The binder covers a patch of the ribonuclease P protein component from Thiohalophilus where a helix lies beside a beta sheet, exposing hydrophobic side chains within a rim rich in arginines. The complexes described here are computer models, and every binding outcome is a prediction, not a measurement.

Target sequence: MTPGRFARQQRLLTSSDFRHVFAHPRRFNHPHLTMLVRSNQHAYARLGLAIPKRHIRRAVDRNRIKRQIRESFRAWQTKLVGWDIVMLARGGADRLSNRELRDVLESHWQKLATVCADS

Starting minibinder, 65 residues: QSEVETVAELFDILSSLPKLAGNSSEETKRFKRRALEEFKRLLEKLDGERREDFTILADAMLDQI

Folding the sequences together gives this model.
Amino acid sequence: MTPGRFARQQRLLTSSDFRHVFAHPRRFNHPHLTMLVRSNQHAYARLGLAIPKRHIRRAVDRNRIKRQIRESFRAWQTKLVGWDIVMLARGGADRLSNRELRDVLESHWQKLATVCADS
Amino acid sequence: QSEVETVAELFDILSSLPKLAGNSSEETKRFKRRALEEFKRLLEKLDGERREDFTILADAMLDQI
Repeated sequence: MTPGRFARQQRLLTSSDFRHVFAHPRRFNHPHLTMLVRSNQHAYARLGLAIPKRHIRRAVDRNRIKRQIRESFRAWQTKLVGWDIVMLARGGADRLSNRELRDVLESHWQKLATVCADS
Repeated sequence: QSEVETVAELFDILSSLPKLAGNSSEETKRFKRRALEEFKRLLEKLDGERREDFTILADAMLDQI
């Protein structure tokens, strides 16, 4: 019952994975959390994270932000099928509470889910 | 298209950085420094939003080495 909910195949890990998104992204802005997306040819969404120490100094804060993003993605993933998604943490993201992080993520997901993917 | 070429070069540098992780020779340290200098030079060729996005990715990848 564990394979497939947020399996390794749903992660953007390699330079090639990130290159794919960064070459032709659609960008969703927020002062603290930018989302880049590009359509894929899979029957699932994929997620990659970029949370640099320069922006989020404390490891506990980086781990908290990673957890919130992954949990939110897991809850939404069936509505995000066919998208490769990169989350970029900007300066100040560590000052967002867990509630505020979830609200930002849900706003991003809702906007992405309304995009008509005519592939 | 110079931006397409710039993006390709940026990712070539990013691809090479993990291969240098854990190697502390002076030659490897100089190579890493030159790679980072070239990466910064290439970033200046991108427009603001793309430069910001690439900088975030690169900083996160560099945290791993």

Initially, the binder's third helix makes most of the contacts, while its first meets target F18, R19 and F22. Each variant changes the parent, meaning the best binder so far.

Q: What do F54L and A60L do in the third helix, where F54 touches target F22 and A60 touches target A50 and P52?

A: The variant ranks worse. Binder L54 still meets F22, but L60 loses P52. Leucine may be too bulky for alanine's spot, though either change could be responsible.

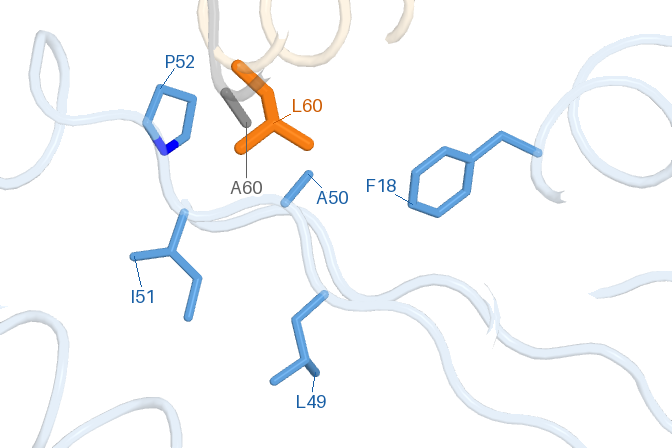
A60L is shown near target A50 and P52, with the old side chain gray, the new orange and target residues blue. Each close-up shows one of several predicted models, with close polar atoms joined by dashes; a bond that most other predictions lack is treated as absent in the text.

Q: What about F11M and F54M, replacing a first-helix ring against target F18, R19 and F22, and a third-helix ring against F22?

A: The predicted effect is positive, and this becomes the parent. Both methionines touch target F22, M11 trades target F18 for A23, and binder L14 gains target S15 and R19. Flexible side chains may let the helices settle together more comfortably.

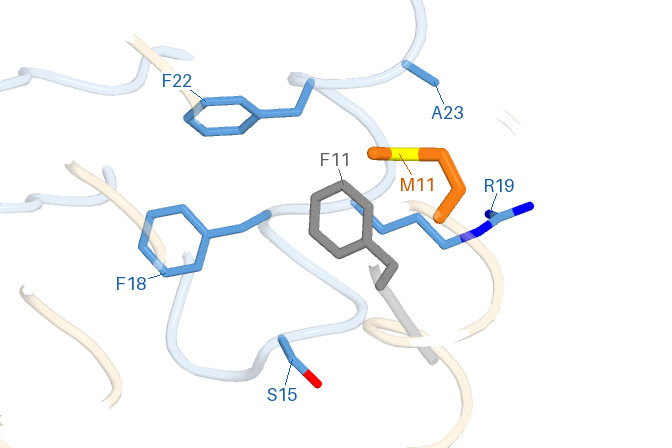
F11M appears beside target F18, R19, F22 and A23.

Q: Binder M11 touches target R19, F22 and A23, and binder I56 touches target A50, P52, H55 and L88. How do M11Y and I56F fare?

A: They rank far worse. Y11 reaches only target S15, while F56 exchanges target A50 for R90. The rigid rings probably fit these spaces poorly.

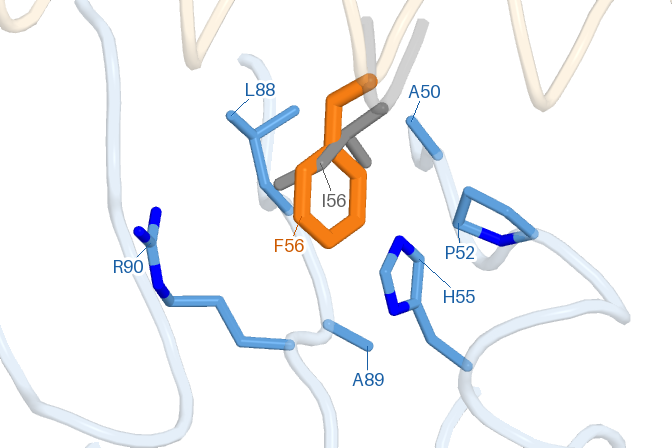
I56F is drawn with target A50, P52, H55, L88 and R90.

Q: Binder A8 has no steady contact, while D53 forms a salt bridge with target R27 and rests against L36 and L88. What follows from A8S and D53Y?

A: The pair is predicted to be strongly deleterious. S8 grazes target R19. Y53 keeps its neighbors and adds target F22, which apparently cannot replace the lost charge pairing.

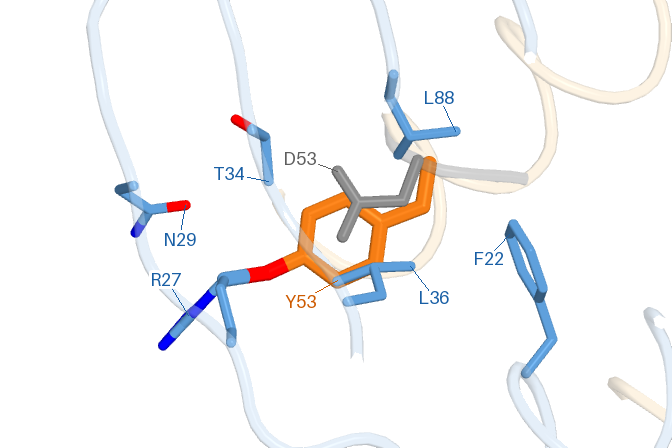
D53Y sits among target F22, R27, L36 and L88.

Q: What if D53H replaces that bridging aspartate, alongside K19R at a binder loop position without steady contacts?

A: This ranks far worse. The binder shifts, its H53 touches only target F22, and its new arginine skims target T14. Binder M11 loses its partners, suggesting that the salt bridge helps position the whole interface.

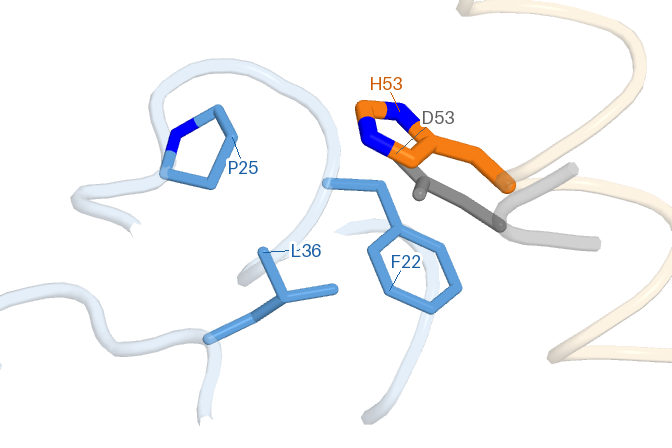
D53H is shown near target F22, P25 and L36, with the old binder laid onto the new pose.

Q: Binder E49 also pairs with target R27, and M54 leans on target F22. What comes of E49L and M54F?

A: The predicted effect is negative. Both positions keep their neighbors, but leucine cannot form the salt bridge, and some first-helix packing disappears. Either loss could matter.

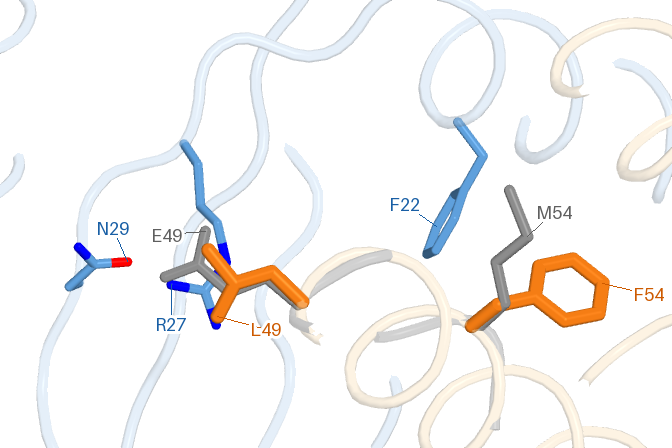
E49L and M54F appear with target F22 and R27.

Q: How about D53W, at the aspartate paired with target R27, plus L57F, at a leucine against target F18 and F22?

A: The variant ranks worse. F57 retains both partners, and W53 spreads over target P25, R27, L36 and L88. That broad packing may partly offset the missing salt bridge.

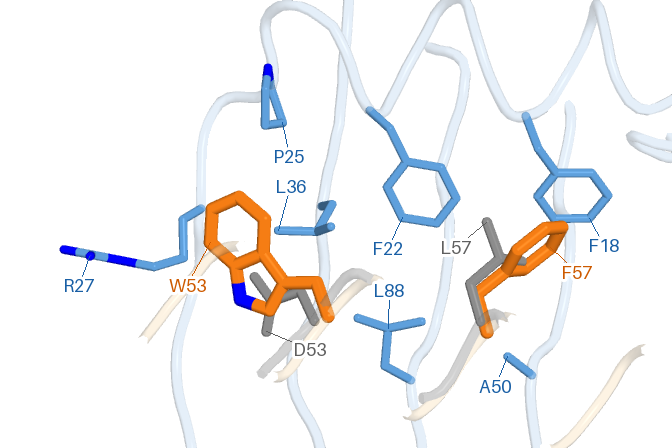
D53W and L57F face target F18, F22, P25 and R27.

Q: M11A shortens the methionine on the target helix, and D59E lengthens an aspartate that touches target P52 and pairs with R54. What happens?

A: The predicted effect is strongly negative. The binder shifts, with A11 touching only target R19. E59 loses P52 but preserves the salt bridge, so reduced packing is a plausible cause.

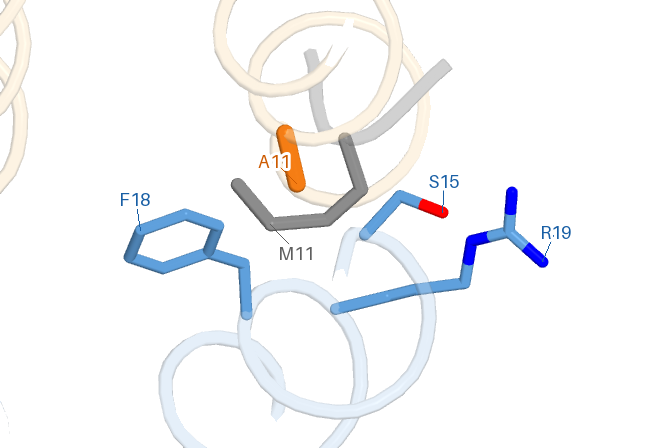
M11A is shown near target S15, F18 and R19, with the old binder superimposed on the new pose.

Q: Binder L14 lies against target S15 and R19, and I56 against target A50, P52, H55 and L88. What do L14W and I56L bring?

A: Together they rank far worse. W14 only brushes the target helix, without the old backbone hydrogen bond to S15, and L56 loses A50 and P52. Shape seems to matter beyond hydrophobicity alone.

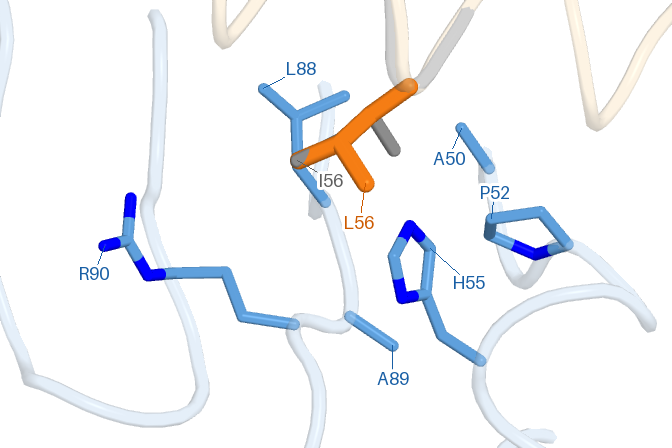
I56L appears with target A50, P52, H55 and L88.

Q: What about D53I and L57P, where the parent pairs with target R27 and covers F18 and F22?

A: The variant ranks far worse, and its placement is too uncertain to read contacts from. Isoleucine removes the charge, and proline probably disrupts the third helix.

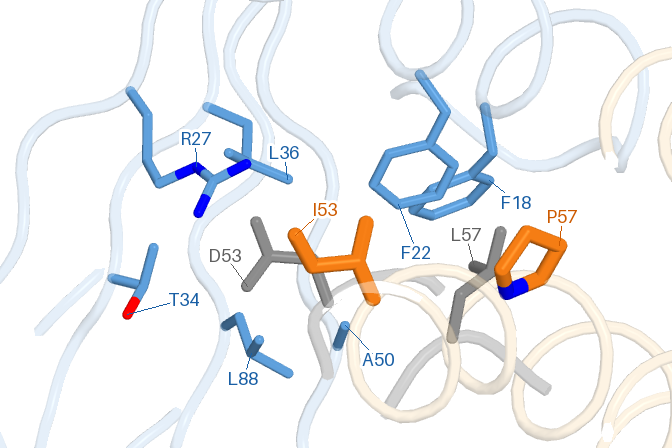
D53I and L57P are drawn with target F18, F22 and R27.

Q: Binder E52 forms a salt bridge with target R90. How does E52D fare with M11A, which trims the side chain on target R19, F22 and A23?

A: The combination is predicted to be strongly deleterious. D52 hardly reaches R90, and A11 retains only R19. Both side chains may simply be too short.

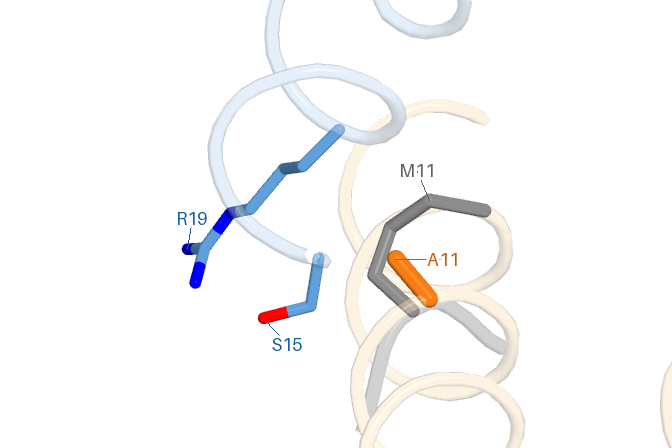
M11A is shown beside target S15 and R19, with the old binder overlaid on the new pose.

Q: What if M11D puts a charge on that same patch, while A60F enlarges the alanine against target A50 and P52?

A: This ranks far worse. D11 gains a salt bridge with target R19 but loses F22 and A23, and F60 swaps target P52 for F18. The new charge pair apparently cannot make up for disturbed packing.

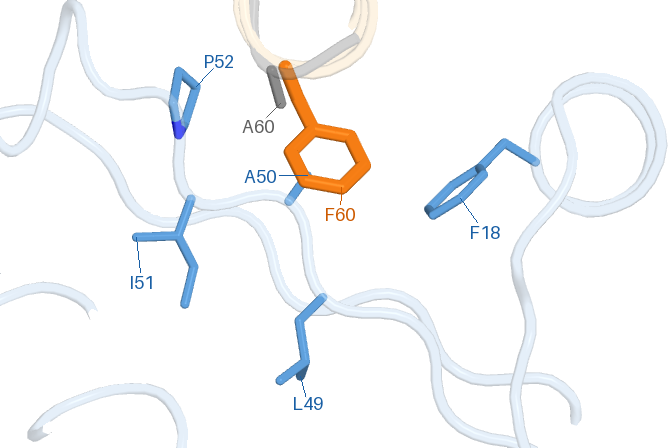
A60F sits near target F18, A50 and P52.

Q: How does L57F, facing target F18 and F22, do with A35G, at a second-helix position lacking steady contacts?

A: The pair is predicted to be neutral. G35 stays off the target and F57 keeps both partners. First-helix contacts rearrange, but the site seems to accommodate a ring.

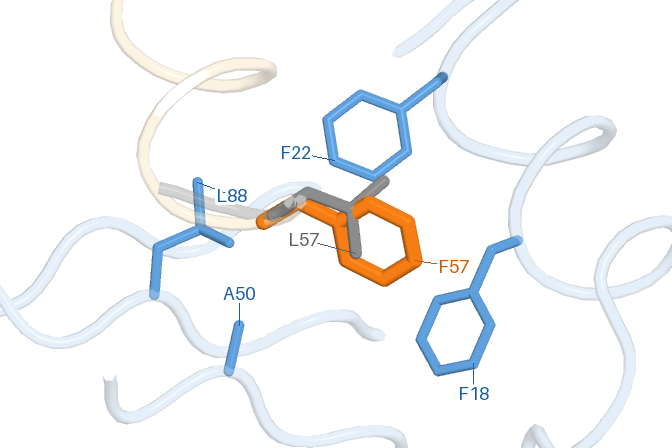
L57F appears beside target F18 and F22.

Q: Binder D63 hydrogen-bonds to the backbone of target K53, while binder K19 has no steady partner. What do D63W and K19N do?

A: Their predicted effect is strongly negative. N19 remains unengaged, and W63 merely grazes K53. The lost hydrogen bond may contribute, as may binder M11 leaving target F22 and A23.

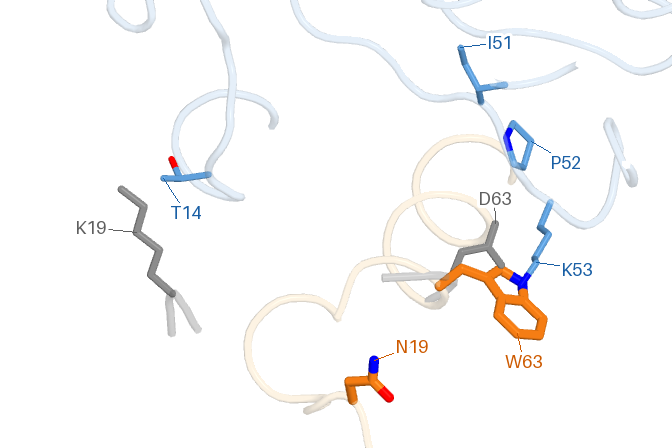
D63W and K19N are drawn with target K53 and T14.

Q: Binder S15 hydrogen-bonds to target R19, and binder E52 pairs with target R90. What follows from S15P and E52W?

A: The variant ranks far worse. Both interactions vanish, leaving the proline against target S15 and the tryptophan scarcely touching R90. Proline may also strain the first helix.

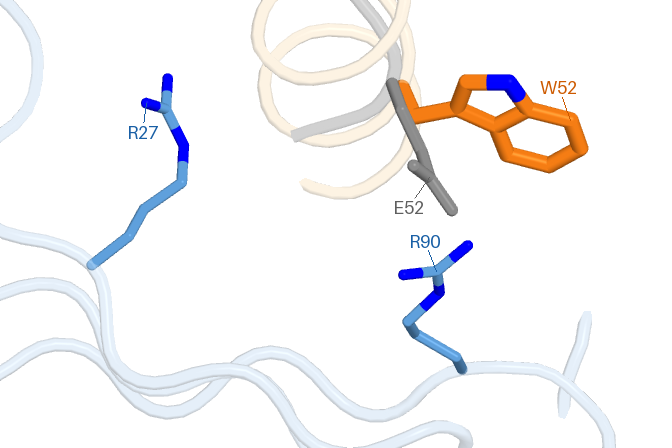
E52W is shown with target R27 and R90.

Q: What about M11S and S15A, changing the methionine on target R19, F22 and A23 and the serine bonded to R19?

A: They rank worse. Both new residues make backbone hydrogen bonds to target S15, but S11 loses F22 and A23, and binder L14 loses its contacts. Reduced hydrophobic coverage is a likely reason.

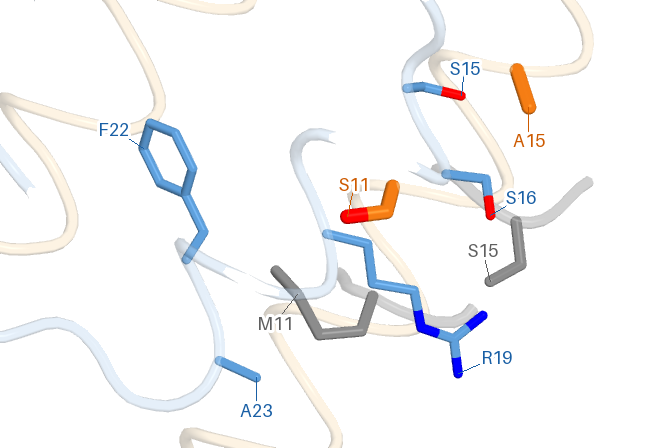
M11S and S15A face target S15, R19, F22 and A23.

Q: Binder L57 covers target F18 and F22, and binder M61 touches target S15 and F18. How do L57F and M61Q fare?

A: They rank about the same as the parent. F57 holds both partners while Q61 makes no steady contact, suggesting that the methionine is dispensable in this pairing.

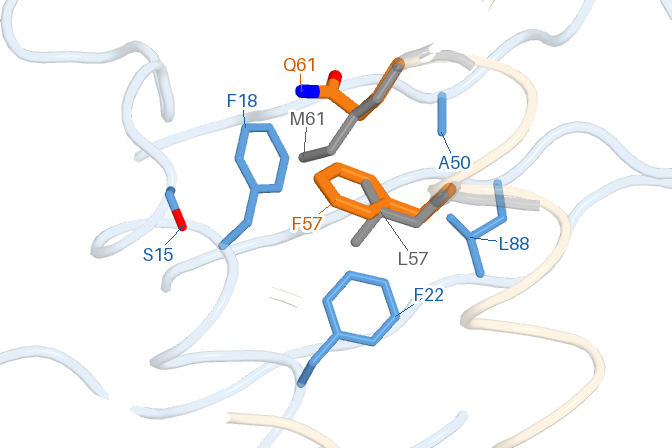
L57F and M61Q appear with target S15, F18 and F22.

Q: Binder V7 has no steady contact, and binder S15 bonds to target R19. What comes of V7I and S15G?

A: The pair is predicted to be beneficial, and both changes are kept. I7 remains unengaged, and G15 lightly brushes target S16 and R19. Binder R50 gains a hydrogen bond to the backbone of target F22 and contact with P25. Subtle repositioning is possible, but the changed residues' own contacts don't explain the gain.

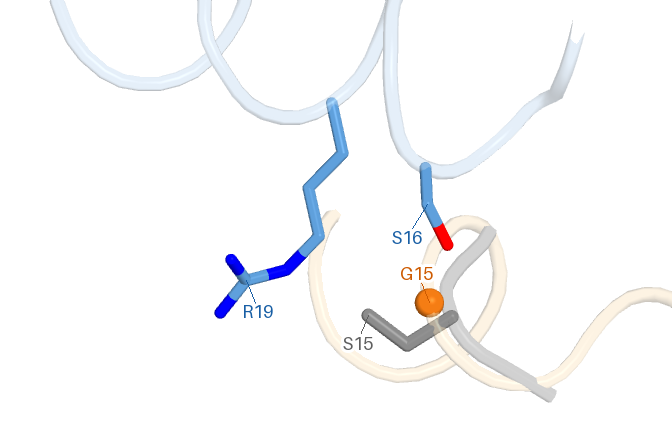
S15G is shown beside target S16 and R19.

The best design carries V7I, F11M, S15G and F54M. It ranks far better than the start, with a confidently predicted interface.

Final sequence: QSEVETIAELMDILGSLPKLAGNSSEETKRFKRRALEEFKRLLEKLDGERREDMTILADAMLDQI

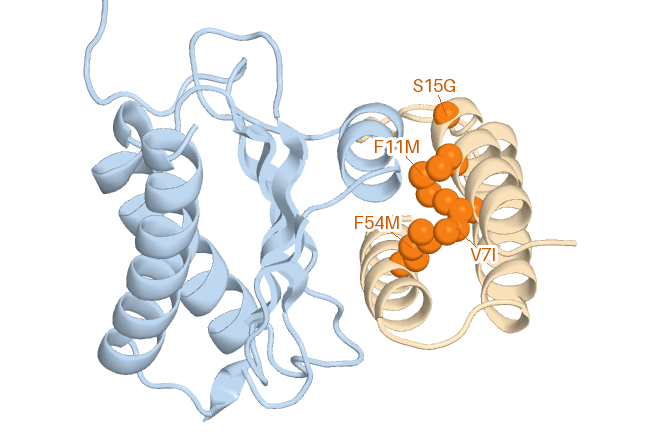
The final complex shows the target pale blue, the binder pale orange and side chains differing from the start as orange spheres.

Because changes come in pairs, each position's preferences are inferences. The predictions favor a hydrophobic center on the binder: methionines at 11 and 54 against target F22, leucine at 14 along the target helix, and leucine or phenylalanine at 57 over target F18 and F22. Near target A50 and P52, they favor isoleucine at 56 and a small alanine at 60. Glycine at binder position 15 is favored together with isoleucine at 7.

Around that center, they favor acidic side chains: binder E49, E52 and D53 pair with target R27 in the final model, D59 pairs with target R54, and D63 bonds to the backbone of target K53. They disfavor removing the charge at binder position 53, short or polar residues at 11, large rings at 14, 52, 56, 60 or 63, and proline in the contacting helices.